The antibody Fv considered here covers a surface of loops and adjoining helices on a bacterial Gfo/Idh/MocA family oxidoreductase. The patch mixes acidic side chains and lysines with exposed backbone and nonpolar spots formed by prolines, isoleucines and aromatic rings.

Target sequence: MKNVINWGIIGCGEVCEVKSGPAFQLAEGSQLHAVMRRNSEKAKDFAKRHQVSTYYSDAEKLITDPEIDAVYIATPPSTHAYYAIEAIKAGKPVYVEKPMAMNYEECQTMISASEKYEIPIFVAYYRRFFPYF

Starting design: VH: DVQLQESGPSLVKPSQTLSLTCSVTGDLELVGNLSWIRKFPGNRLEYMGYVNYKDNALYNPSLKSRISITRDTSKNQYYLDLNSVTTEDTATYYCANFPGRYWGQGTLVTVSA VL: DIVLTQSPATLSVTPGNSVSLSCRASQSVGGMLHWYQQKSHESPRLLIKFATTLQSGIPSRFSGSGSGTDFTLSINSVETEDFGMYFCQQVLIRLRTFGGGTKLEIK

Predicted structure:
């Protein structure tokens, strides 16, 4: 029986390396199941060093992985709207590092998707992690 | 809005395969992940599994390898196959979107000799 | 699996009175809990999503509260149309398990 939340991180860069990634591994009731970076070798290296089960270089594969319960988006803000909406369509709660998006219009599009698909979206600060919001 | 409707046999003999279809009309994007849920006599609900828009499926371990959930996007249909049924599989079967805003009407399937 | 325990199993109430239905989880699910109503011969109807958010079209006499392991569905001034089964569902972990249900019936 597996009673932990399996997280996937899109955009596992410096913050993920020292803060967000380790925090997921240490938080009670959570584990980091998968990481994604466009650079496959960096994703593989992170997964190996932090004992993460799975790595991807294609965000869509992470987003649609049935073993993942929730998605954390730690990419540059210009990609937040795209990844968040894709995660929402896949039925996965999404946490997005601030800022939520590049502009008001992107934020509205993300909120509309959250309402249409009835999947929550949260804006998170990398130092505080609350998988239940 | 989206509408879901289950169809299939109402009576299946033990050891046979139960096969149901969920037909979808309306805004197909709202389905996202299509789930199958069943309600046993006595009002217990069981989440059976889902299939996502990339054809990856997740199944309830209690159904082991007996279950298959698939889809045909050209027909806007989703399918449930449950192999080797017994009388304990008698239930009302529902298809639903995730997270659960839209449900089909439900179809009662009785497993009896 | 996360076990959801609903109590009481049956609740008898006179219309006009208020009631509270309990759902308790075997481990924390945060706010990832839904409430459904199911009347005889109908499909489940989503009432409350994410513990506290009232679904569009649901009367305001319904409300949800709680987080973590203890959740409550409240019905203020029960109406005759409210009688039926009520289920909670956790939506945190992939197999979105259901509680055993509470039957709300006329006293």

All structures and binding outcomes below are computed predictions, with no experimental measurement behind them. Residues are numbered sequentially along each chain, not by an antibody scheme. Each variant is built from and compared with the baseline, the best design so far.

## Variant 1: light-chain I93T

Light-chain I93, in CDR-L3, rests against target N3. With I93T, the predicted hold of the binder on the target loosens greatly, and the starting design remains the baseline. The variant cannot be placed reliably on the target, so its contacts are unknown. Threonine keeps the branched shape but is smaller and more polar, which suggests that nonpolar bulk matters here.

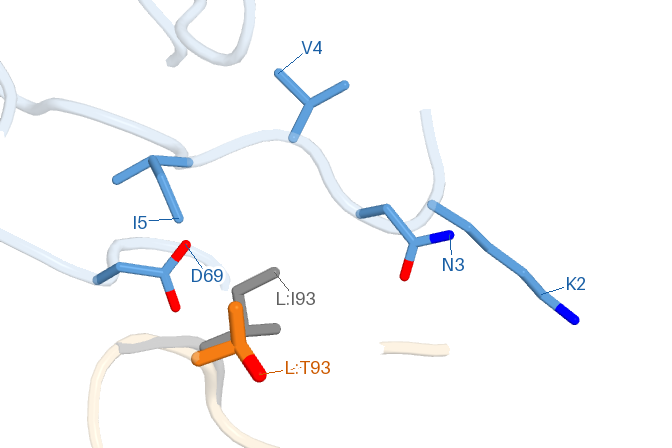
Light-chain I93T near target N3, I5 and D69, with the old side chain gray, the new one orange and target residues blue. Dashes in these pictures mark polar contacts in a single prediction; the text goes by what most predictions agree on, which may be fewer bonds.

## Variant 2: heavy-chain G32K

Heavy-chain G32, in CDR-H1, only grazes K89 on a target helix. G32K makes predicted binding stronger and joins the baseline. The new lysine lies against target K89, while heavy-chain E29 stops packing against target Y117. Two lysines cannot form a salt bridge, so the gain probably comes from contact along their hydrocarbon stems, with the charged tips free to point apart.

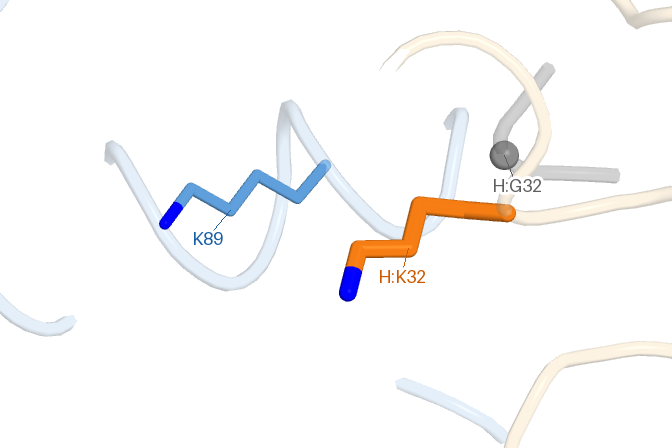
Heavy-chain G32K beside target K89.

## Variant 3: heavy-chain Y50F + light-chain R94Q

Heavy-chain Y50, in CDR-H2, brushes target P66. Light-chain R94, in CDR-L3, forms salt bridges with target E67 and D69, contacts target N6 and hydrogen-bonds to the backbone of target V4. In the Y50F + R94Q variant, the modelled interaction is strengthened, and both substitutions are carried forward.

The phenylalanine packs against target P66. The glutamine gives up the salt bridges but keeps the hydrogen bond from its own backbone to target D69, contacts target K92 and bonds to the backbone of target G91. Heavy-chain N33 and N56 gain bonds to the target backbone at K89 and T64, respectively, and light-chain I93 meets target D69. A neutral amide may fit these loops better than a long cation, although this variant alone cannot divide the credit.

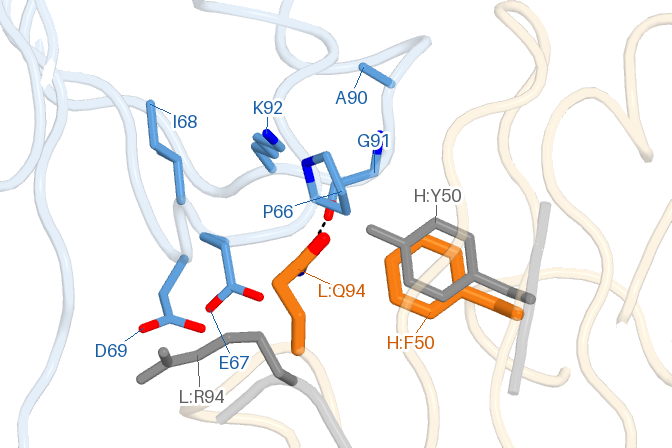
Light-chain R94Q and heavy-chain Y50F with target P66, E67, D69, G91 and K92.

## Variant 4: light-chain G30N

Light-chain G30, in CDR-L1, shares a backbone-to-backbone hydrogen bond with target F133. Per the model, G30N probably leaves recognition of the target intact, and the baseline stands. The asparagine only skims target F133, and heavy-chain N56 loses its bond to target T64. Neither hydrogen bond appears essential.

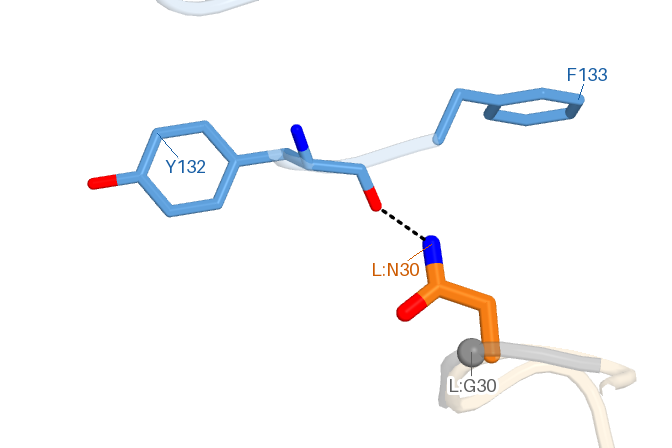
Light-chain G30N beside target Y132 and F133.

## Variant 5: heavy-chain L58G

Heavy-chain L58, in CDR-H2, makes glancing contact with target P66 and E67. With L58G, the computed hold on the target loosens sharply, so leucine stays. Glycine still grazes target P66, and distant light-chain L92 loses contact with target F133. These small changes do not explain so large an effect. The leucine may support neighboring binder residues, or glycine may make the backbone too flexible.

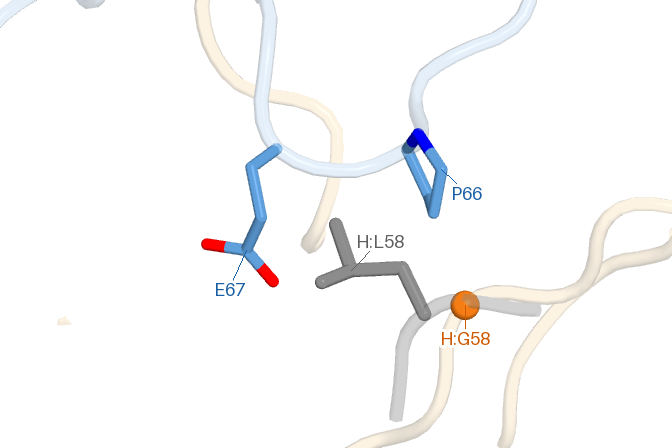
Heavy-chain L58G beside target P66 and E67.

## Variant 6: light-chain F50G + Q94N

Light-chain F50, in CDR-L2, covers target E118 and P120, while light-chain Q94 engages target D69, G91 and K92. F50G + Q94N makes predicted binding much weaker, and the pair is dropped. No dependable bound arrangement emerges. Removing the ring presumably uncovers the proline, and the shorter amide may fall short of target G91, but either or both could be responsible.

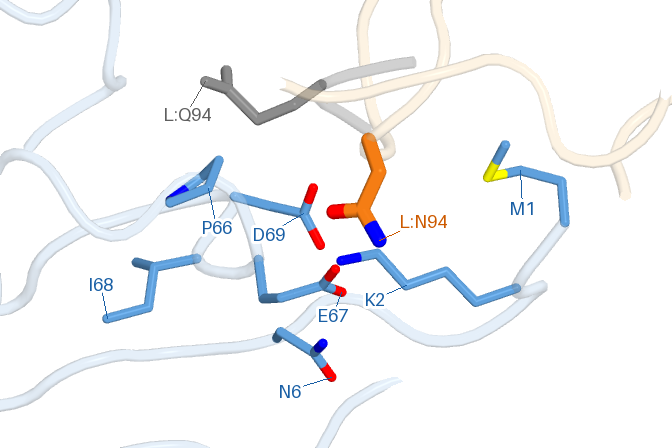
Light-chain Q94N, laid onto the earlier design's pose, near target N6, E67 and D69.

## Variant 7: heavy-chain F50L + P99M

Heavy-chain F50 lies against target P66, and heavy-chain P99, in CDR-H3, lightly touches target Y117, E118 and I119. In the F50L + P99M variant, the predicted interaction is weakened, and neither substitution is kept. Methionine packs against target I119, but leucine finds no lasting contact. The cost may lie in losing the ring against target P66, in losing proline's restraint on CDR-H3, or in both.

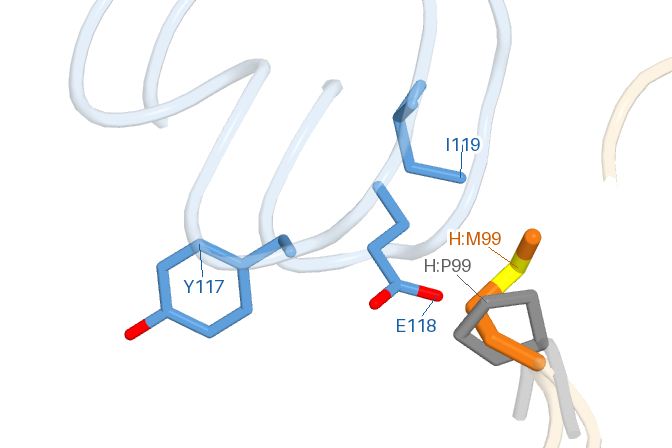
Heavy-chain P99M beside target Y117, E118 and I119.

## Variant 8: heavy-chain Y53R

Heavy-chain Y53, in CDR-H2, sits against the target's helical residues T64 and A90. Per the model, Y53R probably impairs recognition, so tyrosine is retained. Arginine still touches target T64 and forms salt bridges with target E60 and E86, but it leaves target A90, and heavy-chain K54 loses its own bridge to target E60. The new ion pairs thus partly replace an existing one, and apparently do not repay the lost ring packing.

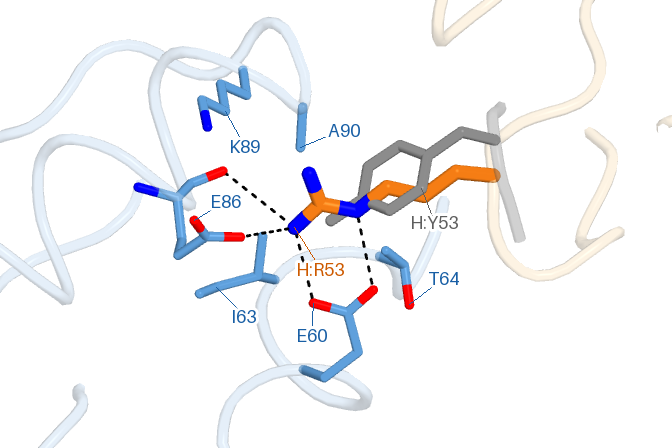
Heavy-chain Y53R among target E60, T64, E86 and A90.

## Variant 9: light-chain L92I

Light-chain L92, in CDR-L3, contacts target I5 and F133. With L92I, the predicted hold is essentially unchanged, and the baseline keeps leucine. Isoleucine maintains the packing against target I5 but not F133. A similar aliphatic side chain against target I5 seems to be sufficient.

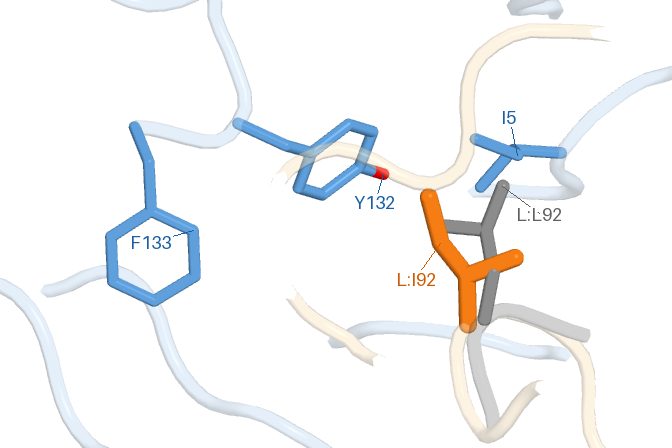
Light-chain L92I with target I5, Y132 and F133.

## Variant 10: light-chain F50W + L95T

Light-chain F50 rests on target E118 and P120, whereas light-chain L95, in CDR-L3, has no persistent target contact. F50W + L95T makes computed binding weaker and is set aside. Tryptophan bonds to the backbone of target E118 and covers target I119 and P120, while threonine reaches target M1. However, light-chain M32 leaves target P120, and light-chain Q94 and heavy-chain N33 lose their bonds to target G91 and K89, respectively. Either substitution may be buying local contacts at the expense of the wider fit.

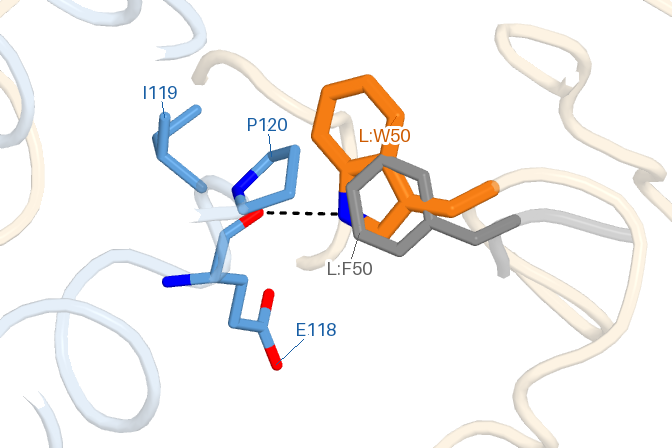
Light-chain F50W beside target E118, I119 and P120.

## Variant 11: light-chain Q27K

Light-chain Q27, in CDR-L1, lies against target N3 and hydrogen-bonds to its backbone. In the Q27K variant, the modelled interaction is roughly preserved, and the baseline stands. Lysine has no stable partner, but neighboring light-chain S28 gains contact with target Y132. The glutamine's contacts appear either dispensable or readily offset.

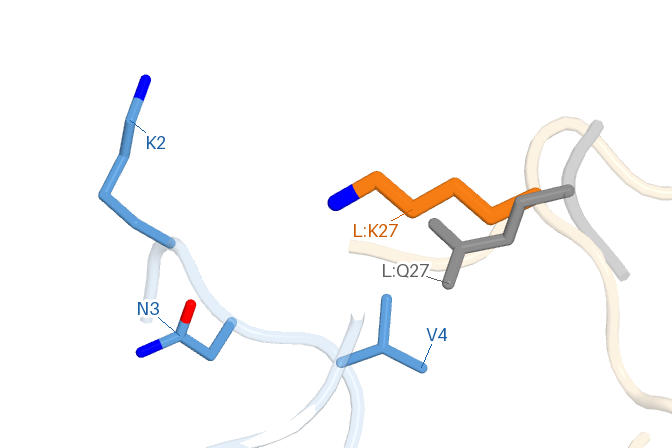
Light-chain Q27K near target K2, N3 and V4.

## Variant 12: heavy-chain N56G

Heavy-chain N56, in CDR-H2, bonds to the backbone of target T64 and packs against target P66. Per the model, N56G probably enhances recognition, and it enters the baseline. Glycine merely brushes target P66, and heavy-chain N33 loses its bond to target K89, so the contacts do not account for the gain. One possibility is that glycine, which tolerates unusual backbone angles, relieves strain in the loop.

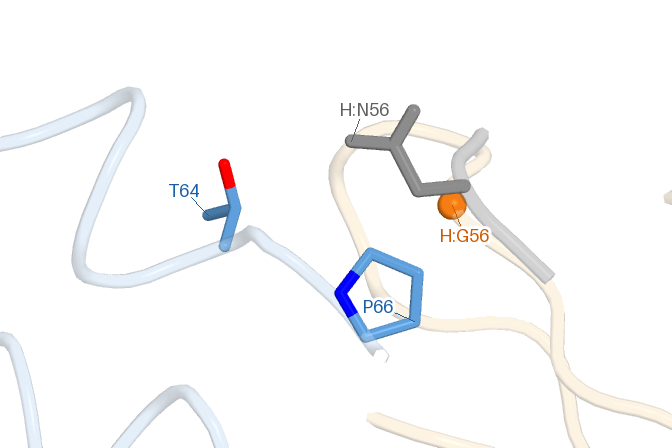
Heavy-chain N56G beside target T64 and P66.

## Variant 13: light-chain G30N

In the present baseline, light-chain G30 grazes target Y132. G30N makes predicted binding little different and is not adopted. Asparagine packs against target Y132, heavy-chain N33 regains its bond to target K89, and heavy-chain L58 settles against target P66. A neutral result on two baselines suggests that this position accepts either residue.

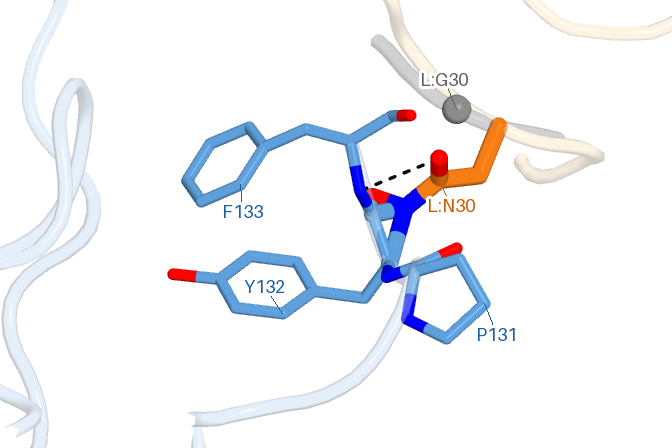
Light-chain G30N near target P131, Y132 and F133.

## Variant 14: heavy-chain F98E

Heavy-chain F98, in CDR-H3, lies over target G91. In the F98E variant, the computed interaction is weakened, so phenylalanine remains. Glutamate makes no sustained contact. Heavy-chain L30 and R101 also lose their packing against target K116 and E118, and light-chain Q94 loses its bond to target G91. A glycine exposes backbone that a flat ring can cover, whereas a carboxylate there would probably shed water without finding a countercharge.

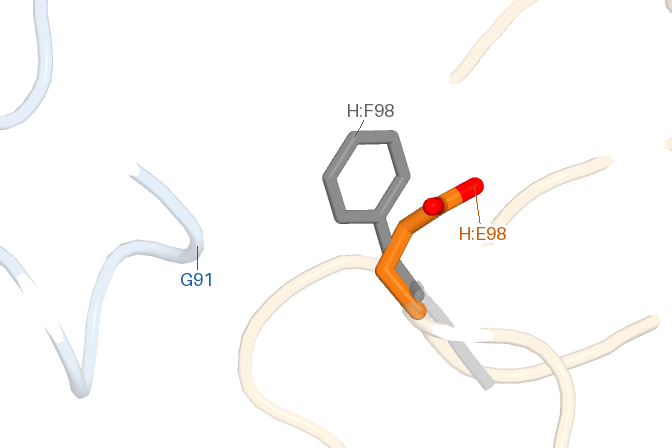
Heavy-chain F98E beside target G91.

## Variant 15: heavy-chain N33R + light-chain L92F

Heavy-chain N33, in CDR-H1, hydrogen-bonds to the backbone of target A90, and light-chain L92 contacts target I5 and F133. Per the model, N33R + L92F probably impairs recognition, and the pair is discarded. Phenylalanine keeps the leucine's partners, but arginine only skims target A90 and G91, and light-chain Q94 loses its bond to the latter. Replacing a short, well-placed amide is a plausible cause, though neither substitution is tested alone.

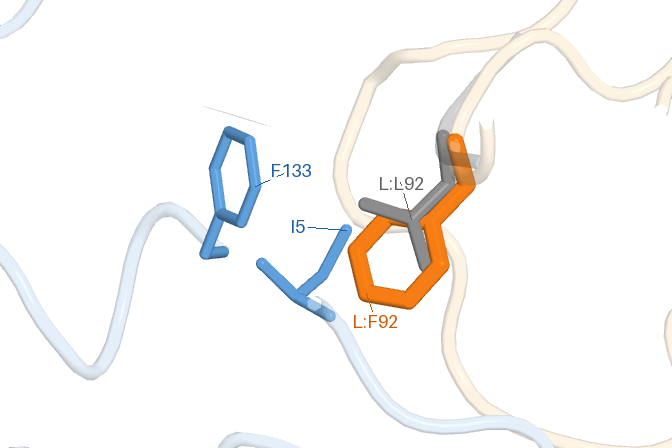
Light-chain L92F with target I5 and F133.

## Variant 16: heavy-chain E29I

Heavy-chain E29, in CDR-H1, hydrogen-bonds to Y117 on a target helix. With E29I, the predicted hold loosens, and glutamate is kept. Isoleucine makes only marginal contact with target K116 and Y117. Its side chain cannot accept a hydrogen bond from the tyrosine hydroxyl, which likely explains the loss.

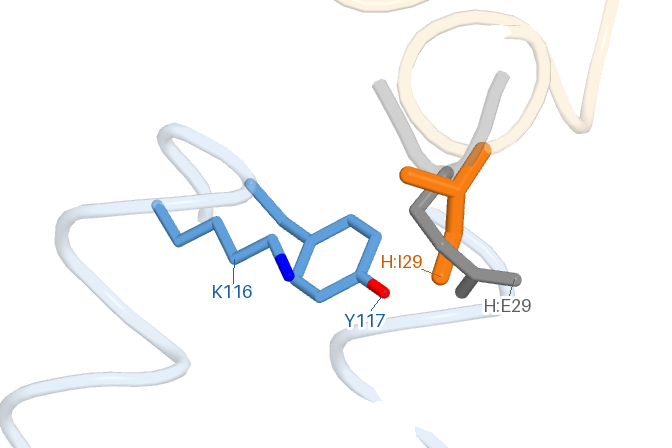
Heavy-chain E29I beside target K116 and Y117.

## Variant 17: heavy-chain F50Y

Heavy-chain F50 packs against target P66, and F50Y restores the starting residue. The substitution makes no appreciable difference to predicted binding, so the baseline stands. Tyrosine touches target P66 more lightly, while heavy-chain N33 recovers its bond to target K89. Either ring seems to serve, which points to light-chain R94Q as the main source of the gain in variant 3, although the baseline has since acquired heavy-chain N56G.

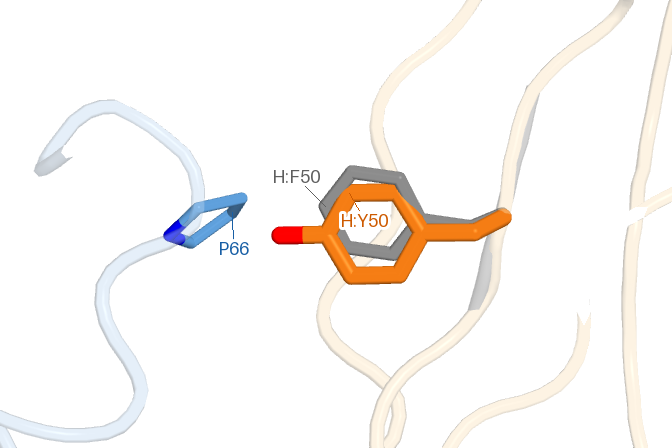
Heavy-chain F50Y beside target P66.

## The resulting design

The best design is variant 12, which carries heavy-chain G32K + Y50F + N56G and light-chain R94Q. It is predicted to bind far better than the starting design, and its interface is modelled with confidence.

Final design: VH: DVQLQESGPSLVKPSQTLSLTCSVTGDLELVKNLSWIRKFPGNRLEYMGFVNYKDGALYNPSLKSRISITRDTSKNQYYLDLNSVTTEDTATYYCANFPGRYWGQGTLVTVSA VL: DIVLTQSPATLSVTPGNSVSLSCRASQSVGGMLHWYQQKSHESPRLLIKFATTLQSGIPSRFSGSGSGTDFTLSINSVETEDFGMYFCQQVLIQLRTFGGGTKLEIK

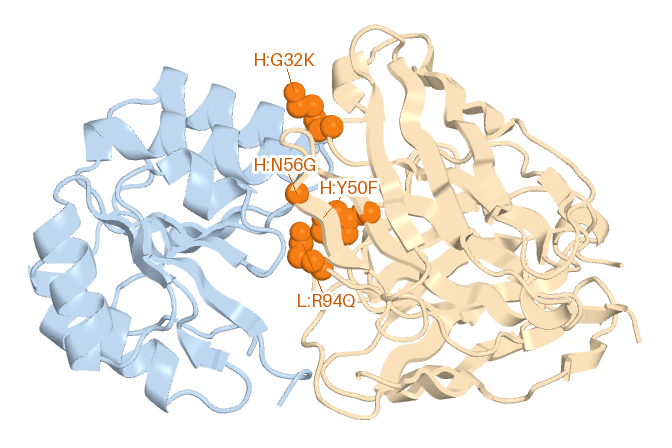
The whole final complex, with the target pale blue, the binder pale orange and side chains that differ from the start as orange spheres.

The predictions favor aromatic rings over the target's prolines and small residues: heavy-chain F50 or Y50 at target P66, heavy-chain Y53 at target T64 and A90, and heavy-chain F98 at target G91. Light-chain F50 at target P120 probably belongs with them, though it is changed only in pairs. Aliphatic side chains are favored at light-chain I93 and heavy-chain L58, and light-chain position 92 accepts leucine or isoleucine against target I5.

The favored polar contacts are heavy-chain E29 to target Y117, light-chain Q94 to target D69 and G91 and, less certainly, heavy-chain N33 to the backbone of target A90. The predictions also prefer lysine at heavy-chain position 32, alongside target K89, and glycine at heavy-chain position 56. Light-chain positions 27 and 30 tolerate the substitutions tried.

The changes to avoid, on this computed evidence, are charged replacements for the rings at heavy-chain positions 53 and 98, loss of nonpolar bulk at light-chain 93 or heavy-chain 58, and removal of the hydrogen-bond acceptor at heavy-chain 29. Despite its many charges, this surface is predicted to reward close packing and well-placed hydrogen bonds more than additional salt bridges.